The target is an RNase H type-1 domain-containing protein from Sesamum.

Target sequence: MAGTTQEDVPKERPWLLHVDESSTVQGSGAGVVITSPQGEDMEFAIKFDFKSSKNEAEYEALVLGMRMAQDAGASHLLAYSDSRLIVKQVSREYEAKEDSMVQYLQQIEELKTKFKSFQLQQIPKERTLKQIPCQN

Starting minibinder sequence: SNYIMEYIFKLRPDPGEDVEKVTEAFLRFVEERVKEFGDDYESEFEREDYKDGTTIATVRVRRKQ

The predicted pose of the binder on its target:
């Protein structure tokens, strides 16, 4: 039986994962920044064509970001998104009804088990991702 | 463009960081992800290295013809 409180969990500095939903008139995209405990950033972006849901791009970014953080050795991951819908669906405050969202949530639930701690919080879109030369 | 998705990775230079290893890891993860979408998809890889040491790697995904 564990004799410690939840306050013992954050002895290691968490990795940070920022996901930022963006869209264009013709498509959807999301930006991602992964920050190591040492403050080193990895940036990537995902862009979908106009046939894709805006939420699919952000979920795809979250899944890939979690996978890359896990591979980099993260045990504690603190994720931030400016999407209320995604944060609420991951916390199960909102139900996901679309098949693609349900499938993404299943993938995220599986990925969460790979970390000692995982949190996803909503933040305002003041942390903009660095510009990446994106075509189209 | 006839691409359905683009994965764009930007790595700024950092002393001691192995750019080749990180870029290869990114490519590997995206290729695995594309396979999870199904056999109907293929991808193209493009890389640009900039004078300031920044590397930008792009994987573009399309349906097979």
């Amino acid at each position: 039986m564990a004799g410690t409180t939840q306050e013992d969990v954050p002895k290691e500095r968490p990795w940070l994962l920022h996901v930022d939903e963006s869209s264009t008139v013709q498509g959807s995209g999301a930006g991602v920044v992964i920050t190591s405990p040492q403050g080193e950033d990895m940036e990537f972006a995902i862009k979908f064509d106009f046939k894709s849901s805006k939420n699919e791009a952000e979920y795809e970014a979250l899944v890939l970001g979690m996978r890359m953080a896990q591979d980099a050795g993260a045990s504690h991951l603190l994720a931030y998104s400016d999407s209320r819908l995604i944060v609420k669906q991951v916390s199960r405050e909102y139900e996901a009804k679309e098949d693609s969202m349900v499938q993404y949530l299943q993938q995220i639930e599986e990925l969460k088990t790979k970390f000692k701690s995982f949190q996803l919080q909503q933040i305002p879109k003041e942390r903009t991702l660095k510009q990446i030369p994106c075509q189209n | 463009s006839n691409y359905i998705m683009e994965y764009i990775f930007k790595l700024r230079p950092d002393p001691g960081e192995d750019v080749e290893k990180v870029t290869e890891a990114f490519l590997r993860f995206v290729e695995e992800r594309v396979k999870e979408f199904g056999d109907d998809y293929e991808s193209e890889f493009e890389r640009e290295d900039y004078k300031d040491g920044t590397t930008i790697a792009t994987v573009r995904v399309r349906r097979k013809q």

All structures and binding outcomes described here are computed predictions, not measurements.

Step 1 makes the replacement Phe29Ile in the binder's helix. Predicted affinity is greatly improved. Phe29 rests against Met68 and Asp71 of a target helix; isoleucine keeps both contacts and adds target Arg67, although binder Tyr7 loses touch with target Leu64. The compact, branched side chain probably fits this surface better than a ring does. This variant becomes the best design so far.

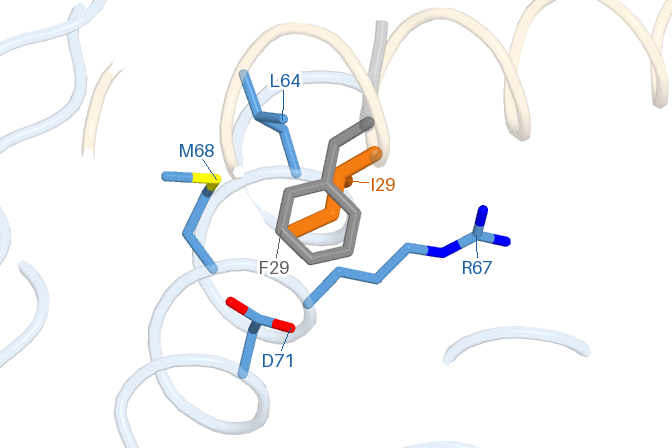
Phe29Ile, with the old side chain in gray, the new one in orange, and target Leu64, Arg67, Met68 and Asp71 in blue. In every panel, a dashed line is a polar contact in that particular model; the text counts only contacts that most of the models share.

Step 2 tries Glu6Arg in the binder's first strand. There is reason to expect that binding is neither stronger nor weaker. The backbone hydrogen bond to target Lys47 persists. Arginine forms a salt bridge with target Asp49 but also brings its positive charge close to that of Lys47, and the effects may cancel. Glu6 stays.

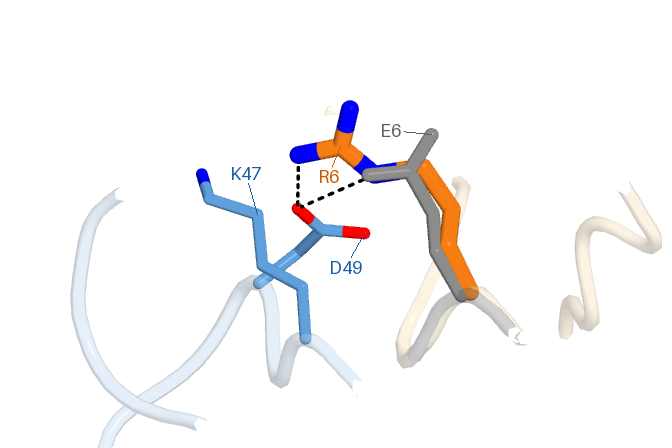
Glu6Arg beside target Lys47 and Asp49.

In step 3, Asp14His is modeled in a binder loop, and the complex is essentially unaffected. Histidine lies against target Glu40 without aspartate's like charge, and binder Phe9 gains a contact with target Met42. Relieving this repulsion seems to be worth little, and Asp14 is retained.

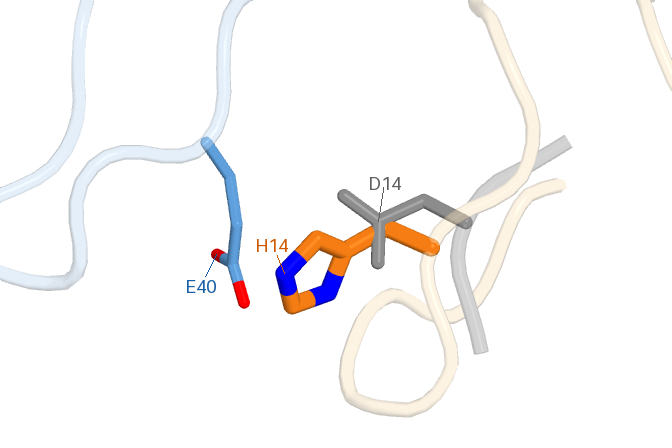
Asp14His beside target Glu40.

Step 4, Ile8Val in the first strand, probably makes no real difference to predicted affinity. The shorter valine gives up side-chain contacts with target Ala45 and Lys47 but preserves the backbone hydrogen bond to Ala45, which may be the more important interaction. The replacement is not kept.

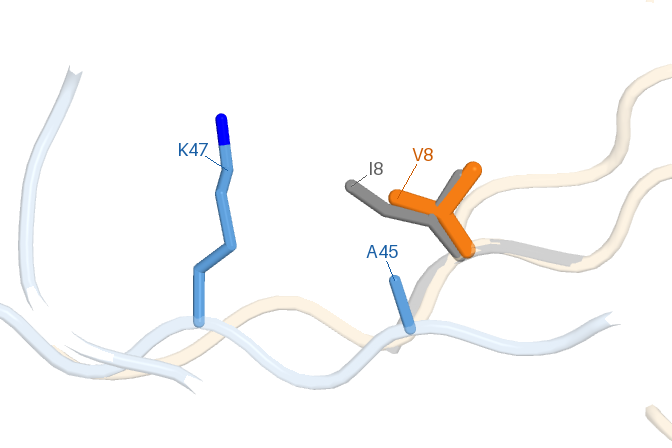
Ile8Val with target Ala45 and Lys47.

Step 5 introduces Tyr7Arg in the same strand. The variant is predicted to be a far weaker binder than the best design so far. Tyrosine lies against target Ile46 and Glu60 and hydrogen bonds to the latter. The variant cannot be placed reliably on the target, so its contacts are unknown. A flexible, charged chain is plausibly a poor substitute for the ring, even near an acidic partner. Tyr7 stays.

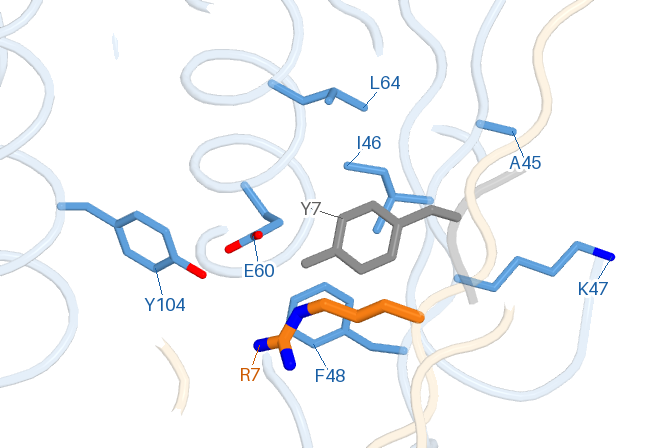
Tyr7Arg laid onto the earlier design's pose, with target residues including Ile46, Phe48, Glu60 and Leu64.

Step 6, Glu6His, is expected to be neutral for binding. Histidine maintains the strand's backbone bond to target Lys47 and adds a hydrogen bond to target Asp49. As with arginine, reaching Asp49 brings no evident benefit, and Glu6 remains.

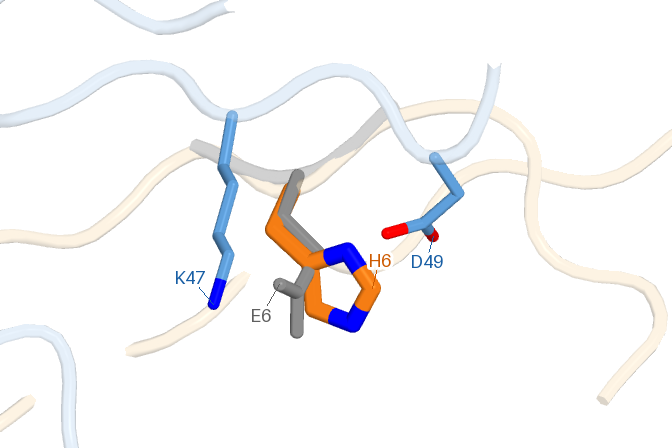
Glu6His with target Lys47 and Asp49.

Step 7 places Ile4Leu early in the first strand. Predicted affinity is essentially unaltered. Leucine keeps the backbone hydrogen bond to target Asp49 and reaches target Phe50. Elsewhere, binder Ser1 hydrogen bonds to Asp49 and binder Phe9 meets target Met42. Extra contacts do not necessarily make a better design, and Ile4 is retained.

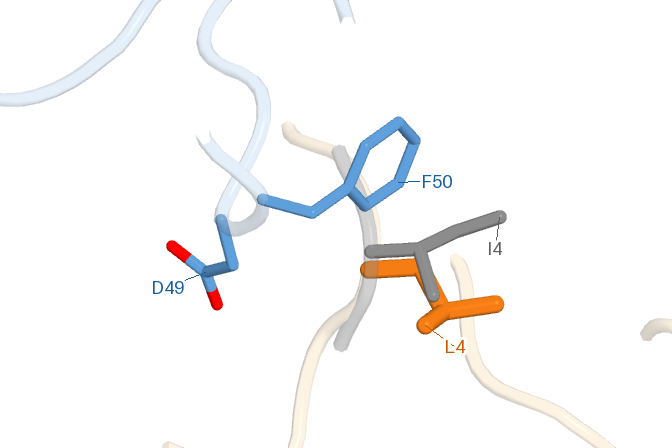
Ile4Leu beside target Asp49 and Phe50.

Step 8 makes the replacement Phe9Gln, further along the strand. There is reason to expect stronger binding. Both side chains lie against target Phe44, and glutamine shows no new hydrogen bond to the target, so the contacts do not explain the gain. Gln9 joins Ile29 in the best design so far.

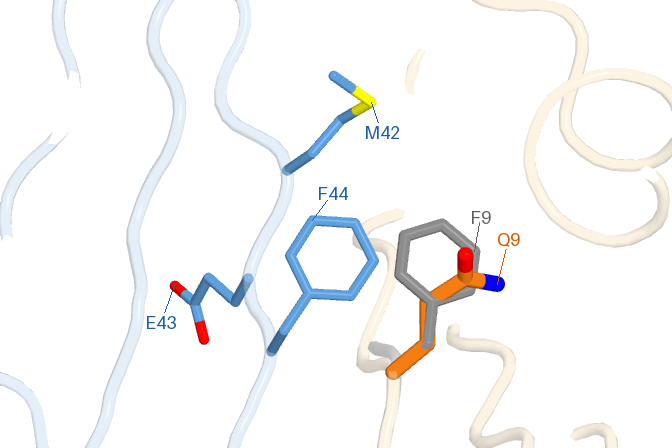
Phe9Gln with target Met42, Glu43 and Phe44.

When Tyr7Phe is modeled in step 9, the complex is about as stable as before. Removing the hydroxyl eliminates the hydrogen bond to target Glu60, while the ring still rests on target Ile46 and Glu60. Taken with Tyr7Arg, this suggests that the ring matters more than the hydrogen bond. The design keeps Tyr7.

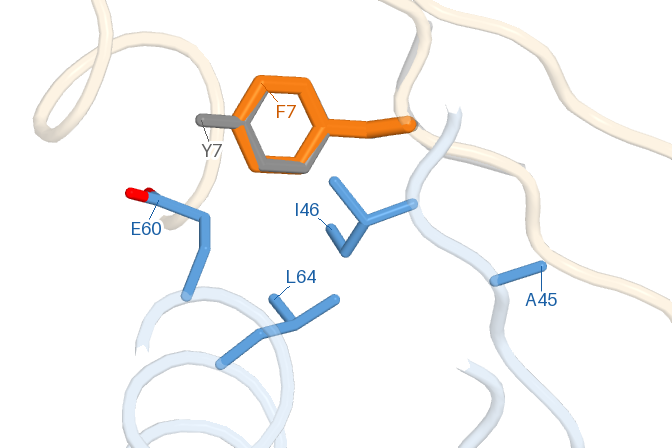
Tyr7Phe with target Ala45, Ile46, Glu60 and Leu64.

Step 10, Arg28Tyr in the helix, probably leaves predicted affinity where it is. Arginine forms a salt bridge with target Asp71, whereas tyrosine finds no lasting partner on the target. The bridge appears dispensable, perhaps because water competes well for both charges. Arg28 stays.

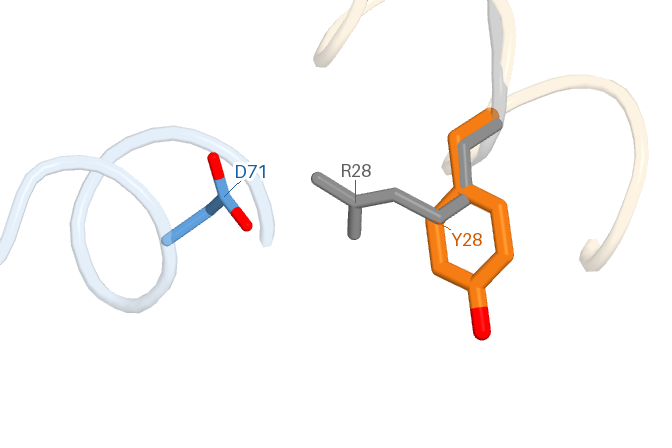
Arg28Tyr near target Asp71.

Step 11 tries Glu6Ile, giving a variant predicted to bind about as well as the best design so far. The backbone bond to target Lys47 survives again. Acidic, basic, polar and hydrophobic side chains all fare alike here, which points to a position that works through its main chain. Glu6 is retained.

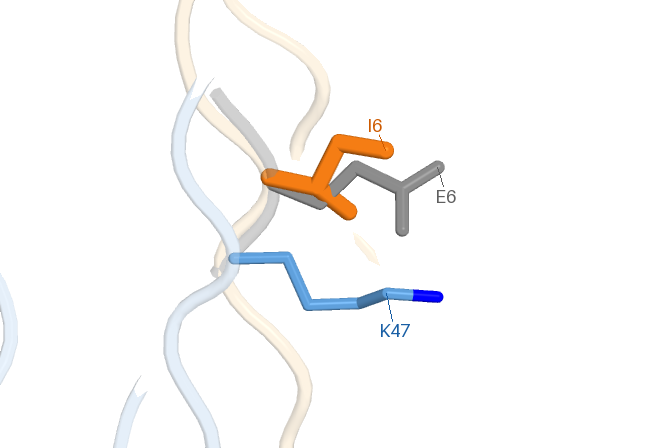
Glu6Ile beside target Lys47.

Step 12, Phe26Ser in the helix, is expected to be detrimental to binding. Phenylalanine spans target Phe44 and Met68, but serine reaches only Met68. Binder Leu11 and Val22 also lose contact with target Met42. The large nonpolar ring probably both fills space between a target strand and helix and supports the packing nearby. Phe26 stays.

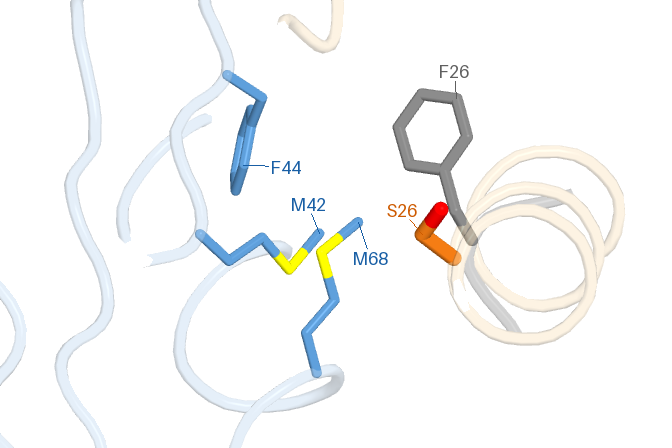
Phe26Ser with target Met42, Phe44 and Met68.

Step 13 introduces Phe37His late in the helix. Predicted affinity is about the same. Phenylalanine only grazes target Glu60; histidine hydrogen bonds to it, and binder Arg33 settles against it too. The cost of stripping water from these polar groups may offset the new bond. The replacement is not carried forward.

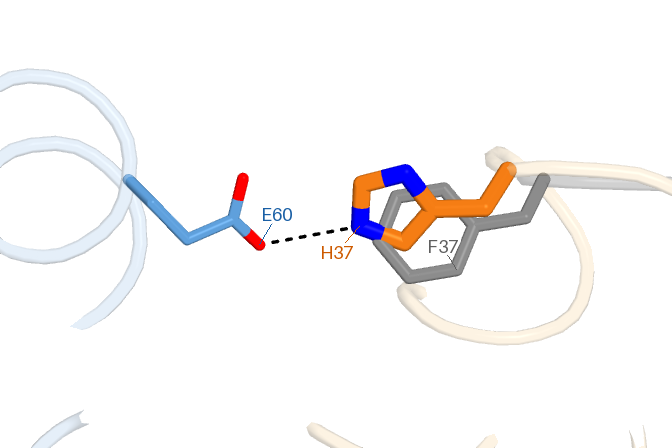
Phe37His beside target Glu60.

Step 14 tries Glu17Trp in a binder loop. Binding is expected to be neither stronger nor weaker. Tryptophan removes a like charge near target Glu40, touches target Trp15, Ser36, Glu40, Asp41 and Met42, and hydrogen bonds to the Asp41 backbone. The contacts do not explain why so broad a footprint yields no gain. Glu17 remains.

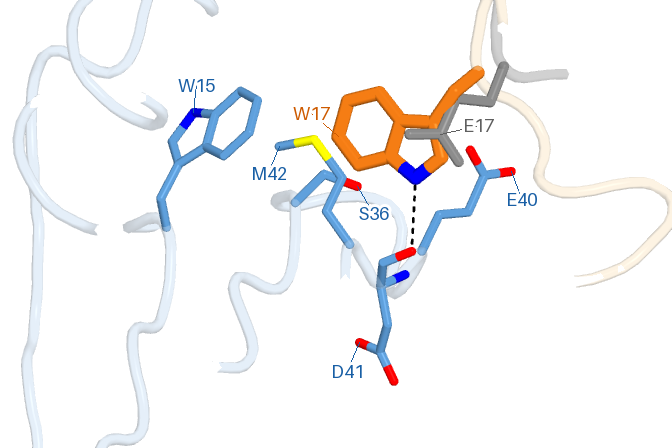
Glu17Trp with target Trp15, Ser36, Glu40, Asp41 and Met42.

When Lys10Met is modeled in step 15, the complex is largely unaffected. Either residue bonds through its backbone to that of target Glu43, so this strand position seems not to need a positive charge. Lys10 is kept.

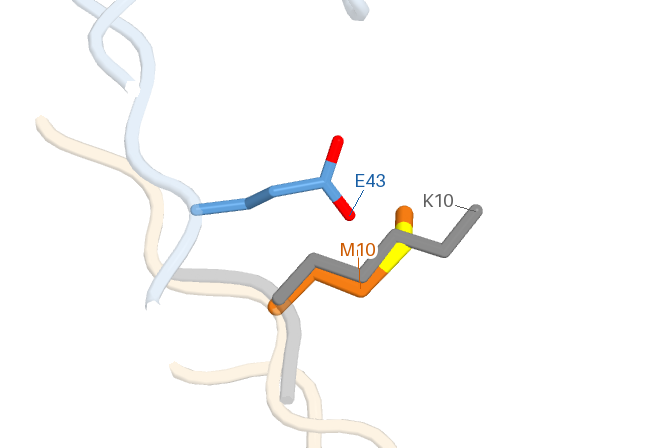
Lys10Met beside target Glu43.

Step 16, Glu36Gln in the helix, probably makes little difference to predicted affinity. The salt bridge to target Arg67 disappears, and glutamine makes no persistent contact in its place. However, binder Arg33 no longer sits near the like charge of Arg67, which may compensate. Glu36 stays.

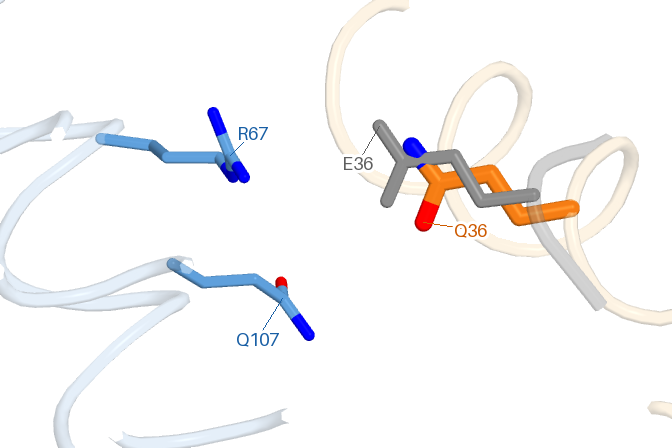
Glu36Gln with target Arg67 and Gln107.

Step 17 makes the replacement Ile29Gly. The variant is predicted to bind far more weakly than the best design so far. Where isoleucine covers target Arg67, Met68 and Asp71, glycine merely brushes Met68. Binder Phe26 also loses Met68, binder Leu11 and Val22 lose target Met42, and binder Glu6 approaches the like charge of target Asp49. Glycine probably leaves a gap and may loosen the helix. Of the residues tried here, isoleucine seems to supply enough bulk without too much, and it is retained.

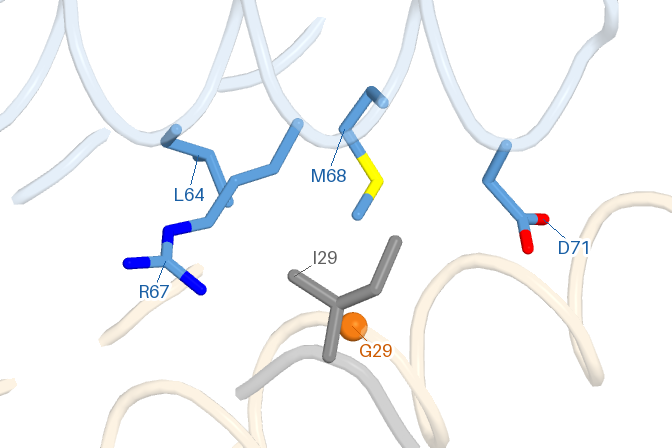
Ile29Gly with target Leu64, Arg67, Met68 and Asp71.

The best design overall carries Phe29Ile and Phe9Gln and is predicted to bind far better than the starting design, with a confidently modeled interface.

Final sequence: SNYIMEYIQKLRPDPGEDVEKVTEAFLRIVEERVKEFGDDYESEFEREDYKDGTTIATVRVRRKQ

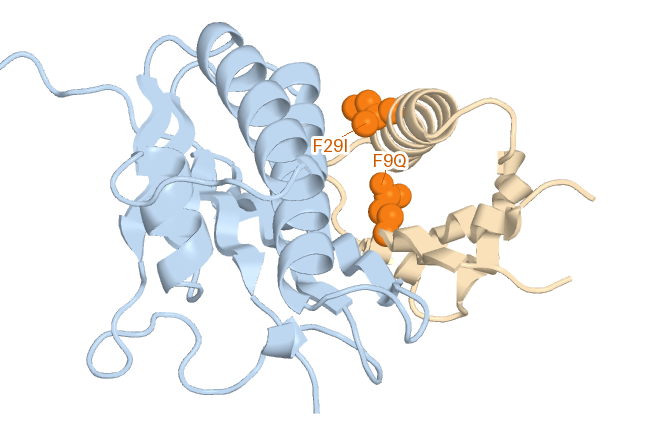
The whole final complex, with the target in pale blue, the binder in pale orange, and the Phe9Gln and Phe29Ile side chains as orange spheres.

For this target, the predictions favor a binder strand whose positions 4, 6, 8 and 10 pair through the backbone with target Asp49, Lys47, Ala45 and Glu43. These positions tolerate every replacement tried. Side chains matter more at binder positions 7, 9, 26 and 29. The preferred residues are an aromatic at 7 against target Ile46 and Glu60, glutamine over phenylalanine at 9 beside target Phe44, a large nonpolar residue such as phenylalanine at 26 across target Phe44 and Met68, and isoleucine at 29 against target Arg67, Met68 and Asp71.

The predictions argue against arginine at binder position 7, serine at 26, and either glycine or phenylalanine at 29. Changes to individual salt bridges, side-chain hydrogen bonds and loop contacts have little computed effect, so the favored approach is to preserve the strand pairing and fit the packing side chains beside it closely to the target.